Student: The target is the putative U6 snRNA-associated Sm-like protein LSm3 from Plasmodium: MEKIALIQNPLDYIRLNMEEEIFLKCKGDRELIGKLDAYDNHLNMILSNVRETYKYSVKENDEETVKKMERNLDMVFVRGDSIILVSSAMK

The starting nanobody is: EVQLVESGGGLVQPGGSLTLSCAASGFSLIPEFMAWYRQAPGKKRELVAFILSDGSTLYMDSVKGRFTISRDNAKNSVYLQMNSLRAEDTAVYYCAAVEPGGDEFSWGQGTLVTVSS

Structure prediction before any mutation:
Amino acid sequence: MEKIALIQNPLDYIRLNMEEEIFLKCKGDRELIGKLDAYDNHLNMILSNVRETYKYSVKENDEETVKKMERNLDMVFVRGDSIILVSSAMK
Amino acid sequence: EVQLVESGGGLVQPGGSLTLSCAASGFSLIPEFMAWYRQAPGKKRELVAFILSDGSTLYMDSVKGRFTISRDNAKNSVYLQMNSLRAEDTAVYYCAAVEPGGDEFSWGQGTLVTVSS
């Protein structure tokens, strides 16, 4: 089914994605993709079957490169105040 | 090492009450998030309720008005008062917690609650 592109209230968008995979961009260059199991009015969230990615910089031979670490988590609690962006699970 | 130990499970008749307790140890700071989950036979583990360090709570609809989650931050403990119990509340109940700044759940081993005539 197509979603209405004009949804502007973050809580309405989150409610529509209950039990679906969502993407979270979080503070600290941290990204999460997982199933939304629960949320509250402060955007505290519980996700399951989560893929976590974060990026960090290393300096080698006077050059700075960005590296990624990935891990899978069965369940994650995410504070609402750490969330920068919520979207559907797409790259 | 972080440990969560549940207690208070048992056999109770429909309409009865039980109080579950969970003592947390090994956390560097008081847990930000504490919760009760349950898993009935043949079903996936599901959230029952959570409580944050500031006292805010969330309950699933099937238990709202019957169950009360509470916590004692000085004891690093979380409680679940279960009233008006029904057969469908039969499950293993698990305590969960997350440290401030952490994301991963620490889990207890569970305590069995059986609601049966």
């Amino acid at each position: 089914m197509e979603k209405i592109a004009l949804i502007q209230n973050p809580l309405d968008y989150i409610r529509l994605n209950m039990e679906e995979e969502i993407f979270l961009k979080c503070k600290g260059d941290r990204e999460l993709i997982g199933k939304l199991d629960a949320y509250d009015n402060h955007l505290n969230m519980i996700l399951s079957n989560v893929r976590e990615t974060y990026k960090y910089s290393v300096k080698e031979n006077d050059e700075e490169t960005v590296k990624k670490m990935e891990r899978n988590l069965d369940m994650v609690f995410v504070r609402g105040d750490s969330i920068i962006l919520v979207s559907s699970a797409m790259k | 090492e972080v440990q969560l130990v549940e207690s208070g499970g048992g056999l109770v008749q429909p309409g009865g009450s039980l109080t579950l307790s969970c003592a947390a140890s090994g956390f560097s700071l008081i847990p930000e998030f504490m919760a009760w989950y349950r898993q009935a036979p043949g079903k996936k583990r599901e959230l029952v309720a959570f409580i944050l360090s500031d006292g805010s709570t969330l309950y699933m609809d099937s238990v709202k008005g019957r169950f009360t989650i509470s916590r004692d931050n000085a004891k690093n403990s979380v409680y679940l008062q279960m009233n008006s119990l029904r057969a469908e509340d039969t499950a293993v109940y698990y305590c969960a917690a997350v440290e401030p700044g952490g994301d991963e759940f620490s889990w207890g081993q569970g305590t069995l609650v059986t609601v049966s005539s």

Tutor: All structures and outcomes here are computed predictions, untested by experiment.

Student: Numbering each chain sequentially, do the nanobody edits F50Y and F105L weaken or strengthen binding?

Tutor: Neither; predicted binding is steady, so the starting sequence remains the working design. In CDR2, Y50 keeps the contact with target I46 and adds a hydrogen bond to target D40. In CDR3, L105 covers target M75, V76 and F77 as phenylalanine does, adding a backbone hydrogen bond with M75. The extra bonds bring no net gain.

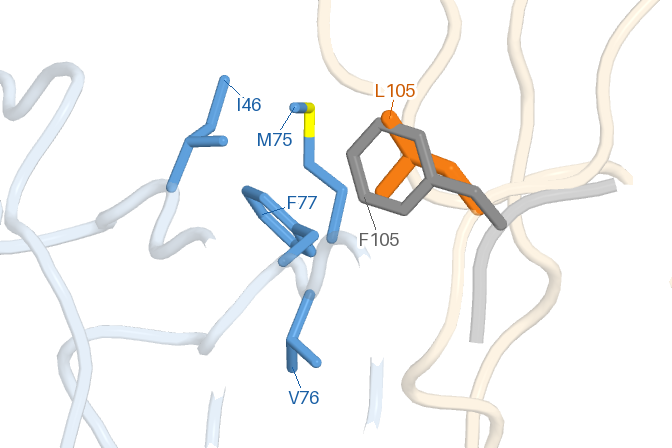
F105L beside target I46, M75, V76 and F77, with the old side chain gray, the new one orange and target residues blue. Only one of the repeated predictions is pictured each time, with dashes for its possible hydrogen bonds; the text goes by what most predictions agree on, which may be fewer bonds.

Student: Are L52R and D103N bad news for binding?

Tutor: Yes, very bad news in the prediction, which finds no reliable bound arrangement. In the working design, L52 rests on target F77 and D103 forms a salt bridge with target R30. Putting charge against an aromatic ring or neutralizing the acid could each be responsible.

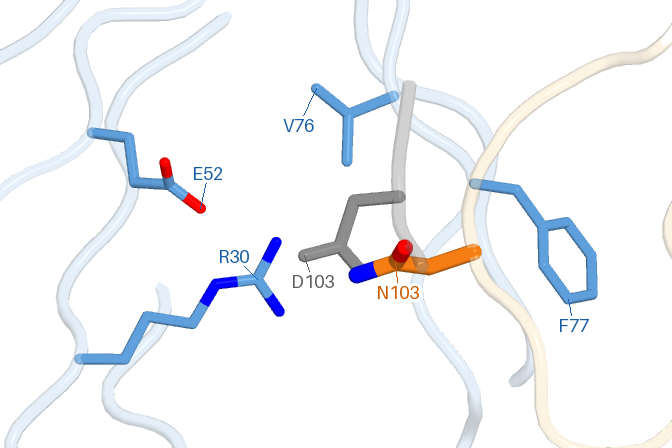
D103N with target R30, E52, V76 and F77.

Student: Is the variant with E32G and F105T predicted to be the better binder?

Tutor: No, predicted far worse, and it cannot be placed with confidence. Glycine removes the CDR1 acid that pairs with target R79, while threonine offers much less hydrophobic surface to target M75, V76 and F77. Both losses may matter.

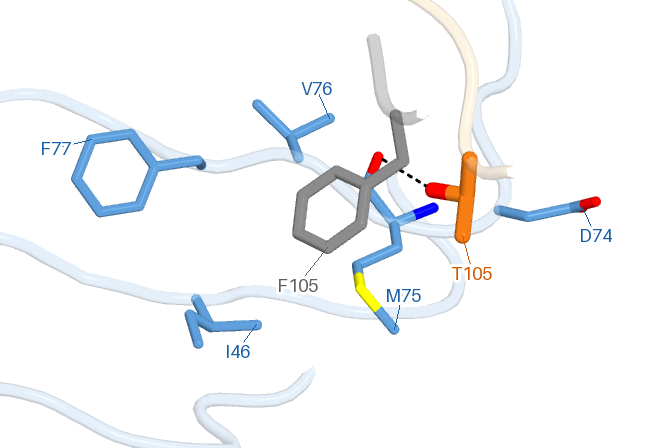
F105T with target I46, D74, M75, V76 and F77.

Student: How would V98I and E104N change the interaction?

Tutor: They would be expected to weaken it. In CDR3, I98 sits against target F77, which valine only grazes. But N104 gives up glutamate's salt bridge with target R71 and most of its contact with target L73, probably outweighing that gain.

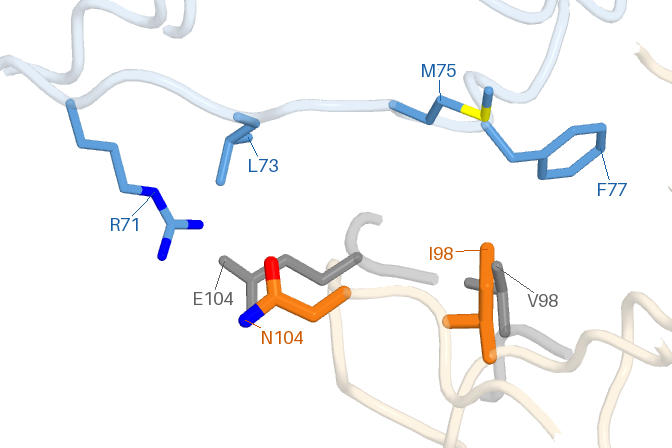
E104N and V98I with target R71, L73, M75 and F77.

Student: Would P100L and D103E hurt how this binder sticks?

Tutor: No, the prediction shows no real effect, and neither is kept. Binder position 100 makes no lasting contact either way. E103 preserves the salt bridge with target R30 and the backbone hydrogen bond with target F77, but still holds a negative charge near target E52.

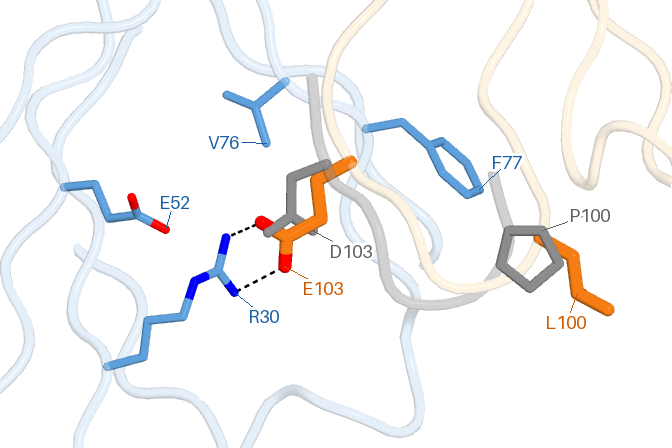
D103E and P100L with target R30, E52, V76 and F77.

Student: If we make E32R, F33M and G102S, do we lose affinity?

Tutor: Yes, predicted affinity falls sharply, with no dependable placement. Arginine puts a positive charge where the binder pairs with target R79, and methionine replaces a ring lying on target I46 and F77. Binder G102 only brushes F77, though its flexibility could matter. These effects cannot be separated.

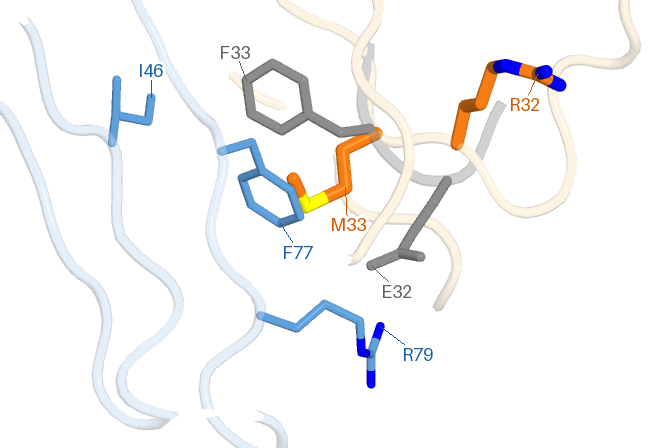
F33M and E32R, laid onto the earlier design's pose, with target I46, F77 and R79.

Student: Do E32D and F33W weaken or strengthen binding?

Tutor: They greatly weaken predicted binding, leaving no trustworthy complex to inspect. Aspartate keeps the charge that suits target R79 but shortens its reach, while tryptophan may be too bulky for phenylalanine's place against target I46 and F77.

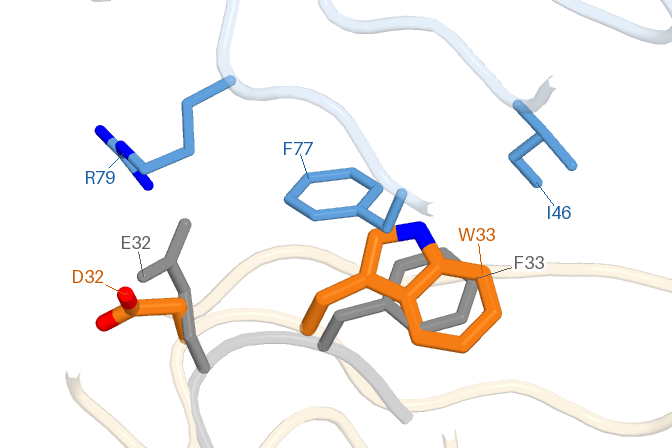
F33W and E32D with target I46, F77 and R79.

Student: Is E32D with D103S bad news for binding?

Tutor: No, it's predicted good news, and this becomes the working design. Binder D32 still forms the salt bridge with target R79, which casts suspicion on tryptophan in the previous variant. Binder S103 trades the salt bridge with target R30 for a hydrogen bond and removes the negative charge near target E52. Relieving that repulsion plausibly helps, although neither edit is tested alone.

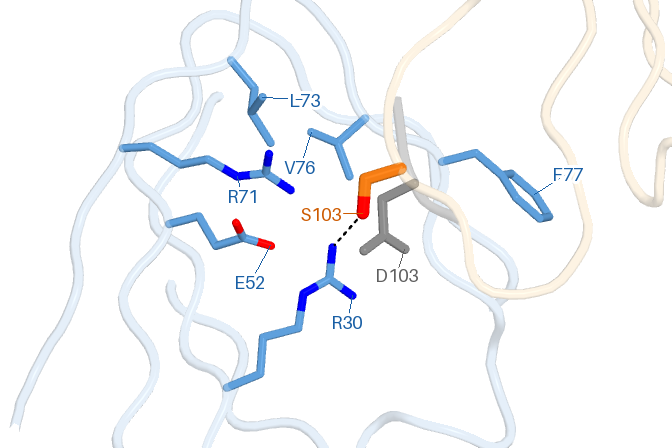
D103S with target R30, E52, R71, L73, V76 and F77.

Student: Is the variant with L29K, F33L and L52V predicted to be the better binder?

Tutor: Yes, predicted better, and all three join the working design. Binder position 29 has no steady contact before or after. L33 keeps target F77 but lets go of I46, while V52 touches target N44 as well as F77. Nearby, binder S53 and D54 gain hydrogen bonds to target R79 and H42, respectively. The smaller side chains may let CDR2 settle closer.

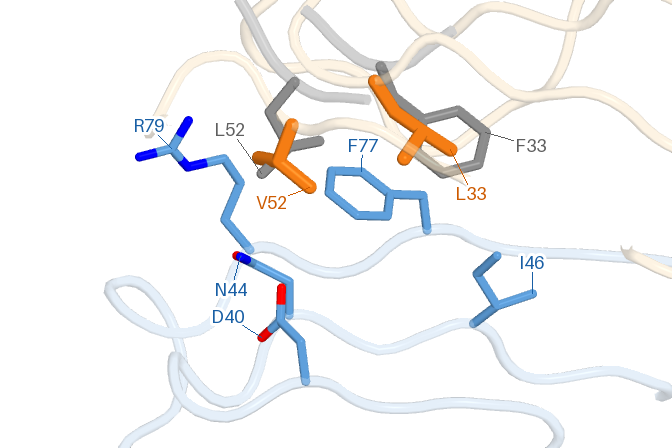
L52V and F33L with target D40, N44, I46, F77 and R79.

Student: How would L33T and S103I change the interaction?

Tutor: They would weaken the modelled interaction. T33 still meets target F77, and I103 lies against target R30, L73, V76 and F77, but cannot make serine's side-chain hydrogen bonds. Binder V52 also loses its packing, and binder S53 its bond to target R79. The added hydrophobic contact apparently fails to compensate.

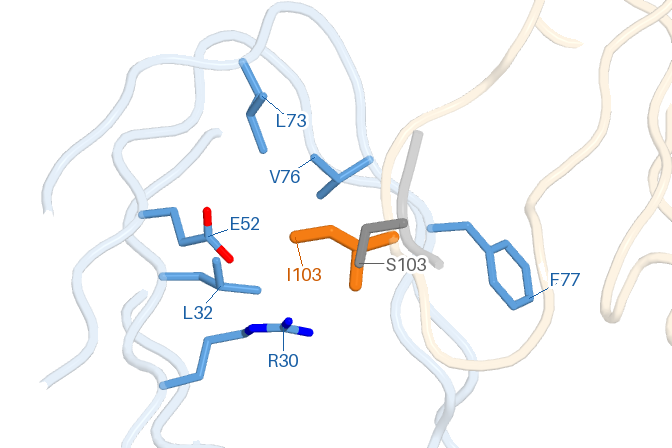
S103I with target R30, L32, E52, L73, V76 and F77.

Student: Would L33Y and S56T hurt how this binder sticks?

Tutor: Yes, they're predicted to hurt badly, and no convincing complex emerges. Tyrosine may crowd the spot where leucine meets target F77. In CDR2, S56 hydrogen-bonds to target D40 and touches target H42, an arrangement that threonine's extra methyl could also disturb.

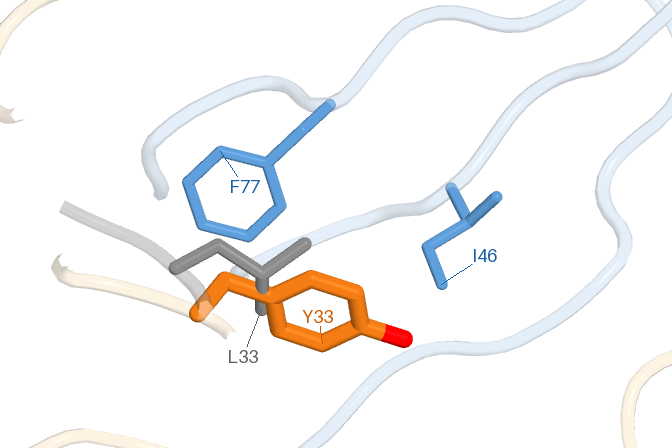
L33Y with target I46 and F77.

Student: If we make S53L and P100L, do we lose affinity?

Tutor: No, we gain predicted affinity, and both enter the working design. The contacts don't explain why. Both leucines only skim target R79, serine's hydrogen bond to it disappears, and binder L47 loses contact with target I46.

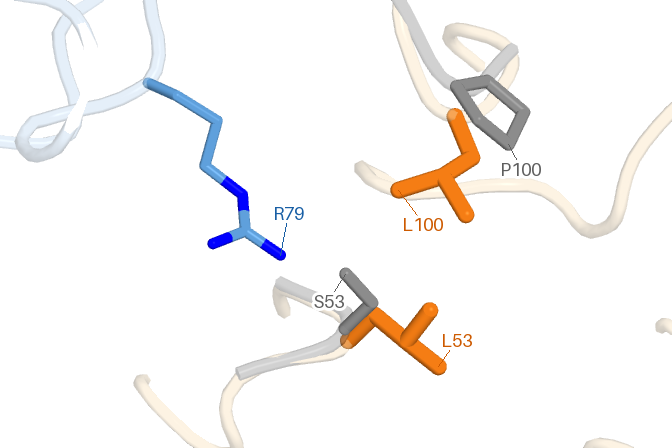
S53L and P100L with target R79.

Student: Do L33V and S103K weaken or strengthen binding?

Tutor: They weaken computed binding severely. V33 retains contact with target F77. K103 gains a salt bridge with target E52, but loses serine's hydrogen bond to target R30 and brings positive charge near both R30 and R71. That repulsion may contribute, as may binder V52 and D54 losing contact with target N44 and H42.

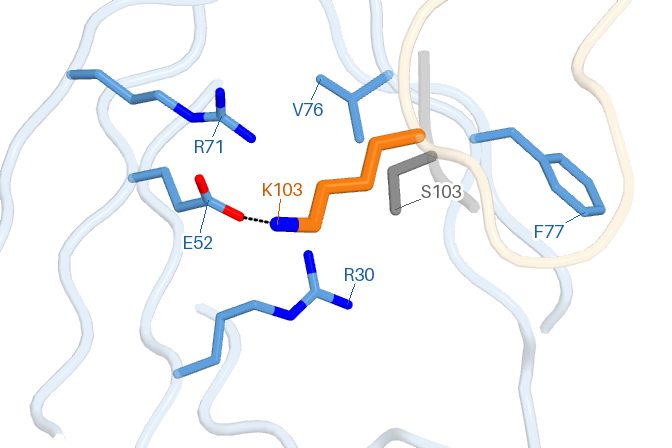
S103K with target R30, E52, R71, V76 and F77.

Student: Are V98S and S103F bad news for binding?

Tutor: Yes, predicted bad news. S98 touches target F77 as valine does, though with less hydrophobic surface. F103 spreads over target R30, L32, V76 and V78 and keeps the backbone pairing with F77, but lacks serine's hydrogen-bonding hydroxyl. Either edit could carry the cost.

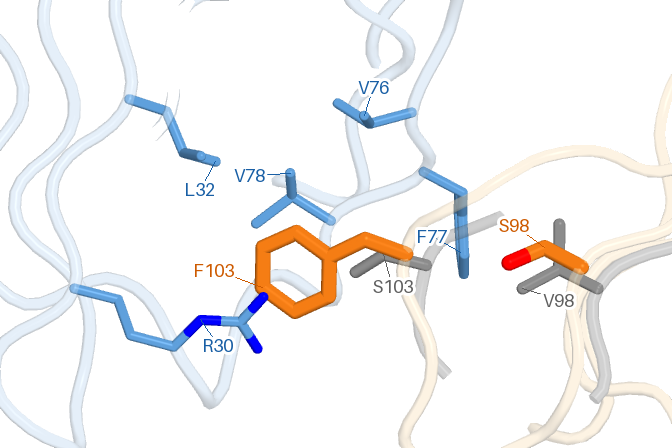
S103F and V98S with target R30, L32, V76, F77 and V78.

Student: Is the variant with D32R and S103L predicted to be the better binder?

Tutor: No, predicted far worse. Binder R32 reaches target F77 and R79, but the salt bridge with R79 gives way to neighboring positive charges. L103 leans on target V76 and loses the hydrogen bond to target R30, and CDR2 contacts thin out too. Repulsion is a likely contributor, consistent with the earlier variant containing E32R.

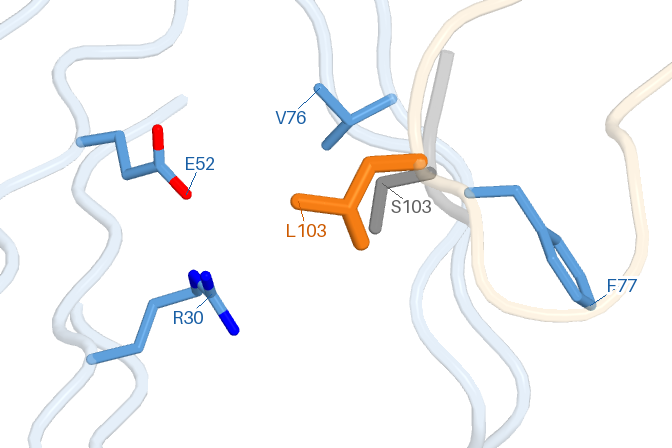
S103L with target R30, E52, V76 and F77.

Student: How would L58H and S103Y change the interaction?

Tutor: They are predicted to weaken it. In CDR2, H58 exchanges leucine's packing against target Y39 for a hydrogen bond to its backbone and contact with target A38. Y103 lies along target R30, R71 and L73, hydrogen-bonding to R71 instead of R30. Binder E104 loses its salt bridge with R71, so tyrosine may be displacing a useful partner.

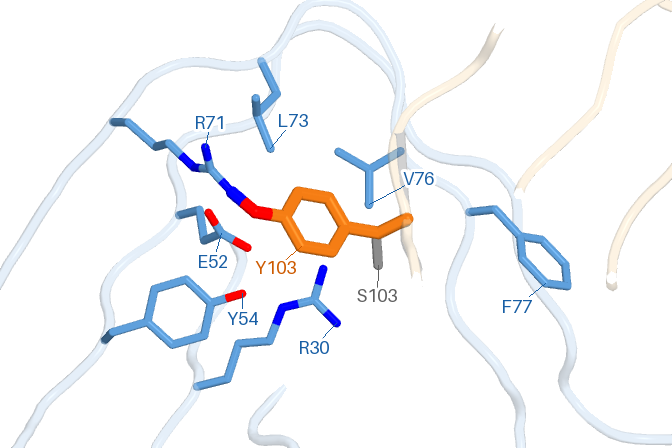
S103Y with target R30, E52, Y54, R71, L73, V76 and F77.

Student: Which design comes out best overall?

Tutor: The working design carrying L29K, E32D, F33L, L52V, S53L, P100L and D103S. It is predicted to bind far better than the start, with a confidently modelled interface: EVQLVESGGGLVQPGGSLTLSCAASGFSKIPDLMAWYRQAPGKKRELVAFIVLDGSTLYMDSVKGRFTISRDNAKNSVYLQMNSLRAEDTAVYYCAAVELGGSEFSWGQGTLVTVSS

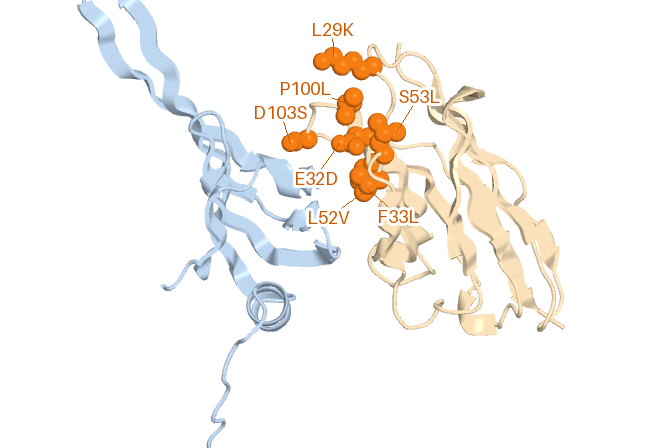
The final complex, with the target pale blue, the binder pale orange and side chains that differ from the start as orange spheres.

Student: What does this target want from a binder?

Tutor: The predictions favor hydrophobic cover for target I46 and the strand bearing M75, V76 and F77. Binder F105 spans that patch, with L33, V52 and V98 on F77, and framework Y37 and W107 on M75.

Around it, they favor acids at binder positions 32 and 104, facing target R79 and R71, and small, neutral serine at 103, bonding to target R30 and the F77 backbone. In CDR2, binder D54 and S56 supply hydrogen bonds to target H42, N44 and D40, while F50 and L58 rest on target I46 and Y39.

Variants fare worse in the predictions when they lose either acid, carry tryptophan or tyrosine at 33 or threonine at 105, or put lysine or a bulky hydrophobic residue at 103. Because every variant combines edits, these preferences remain inferences.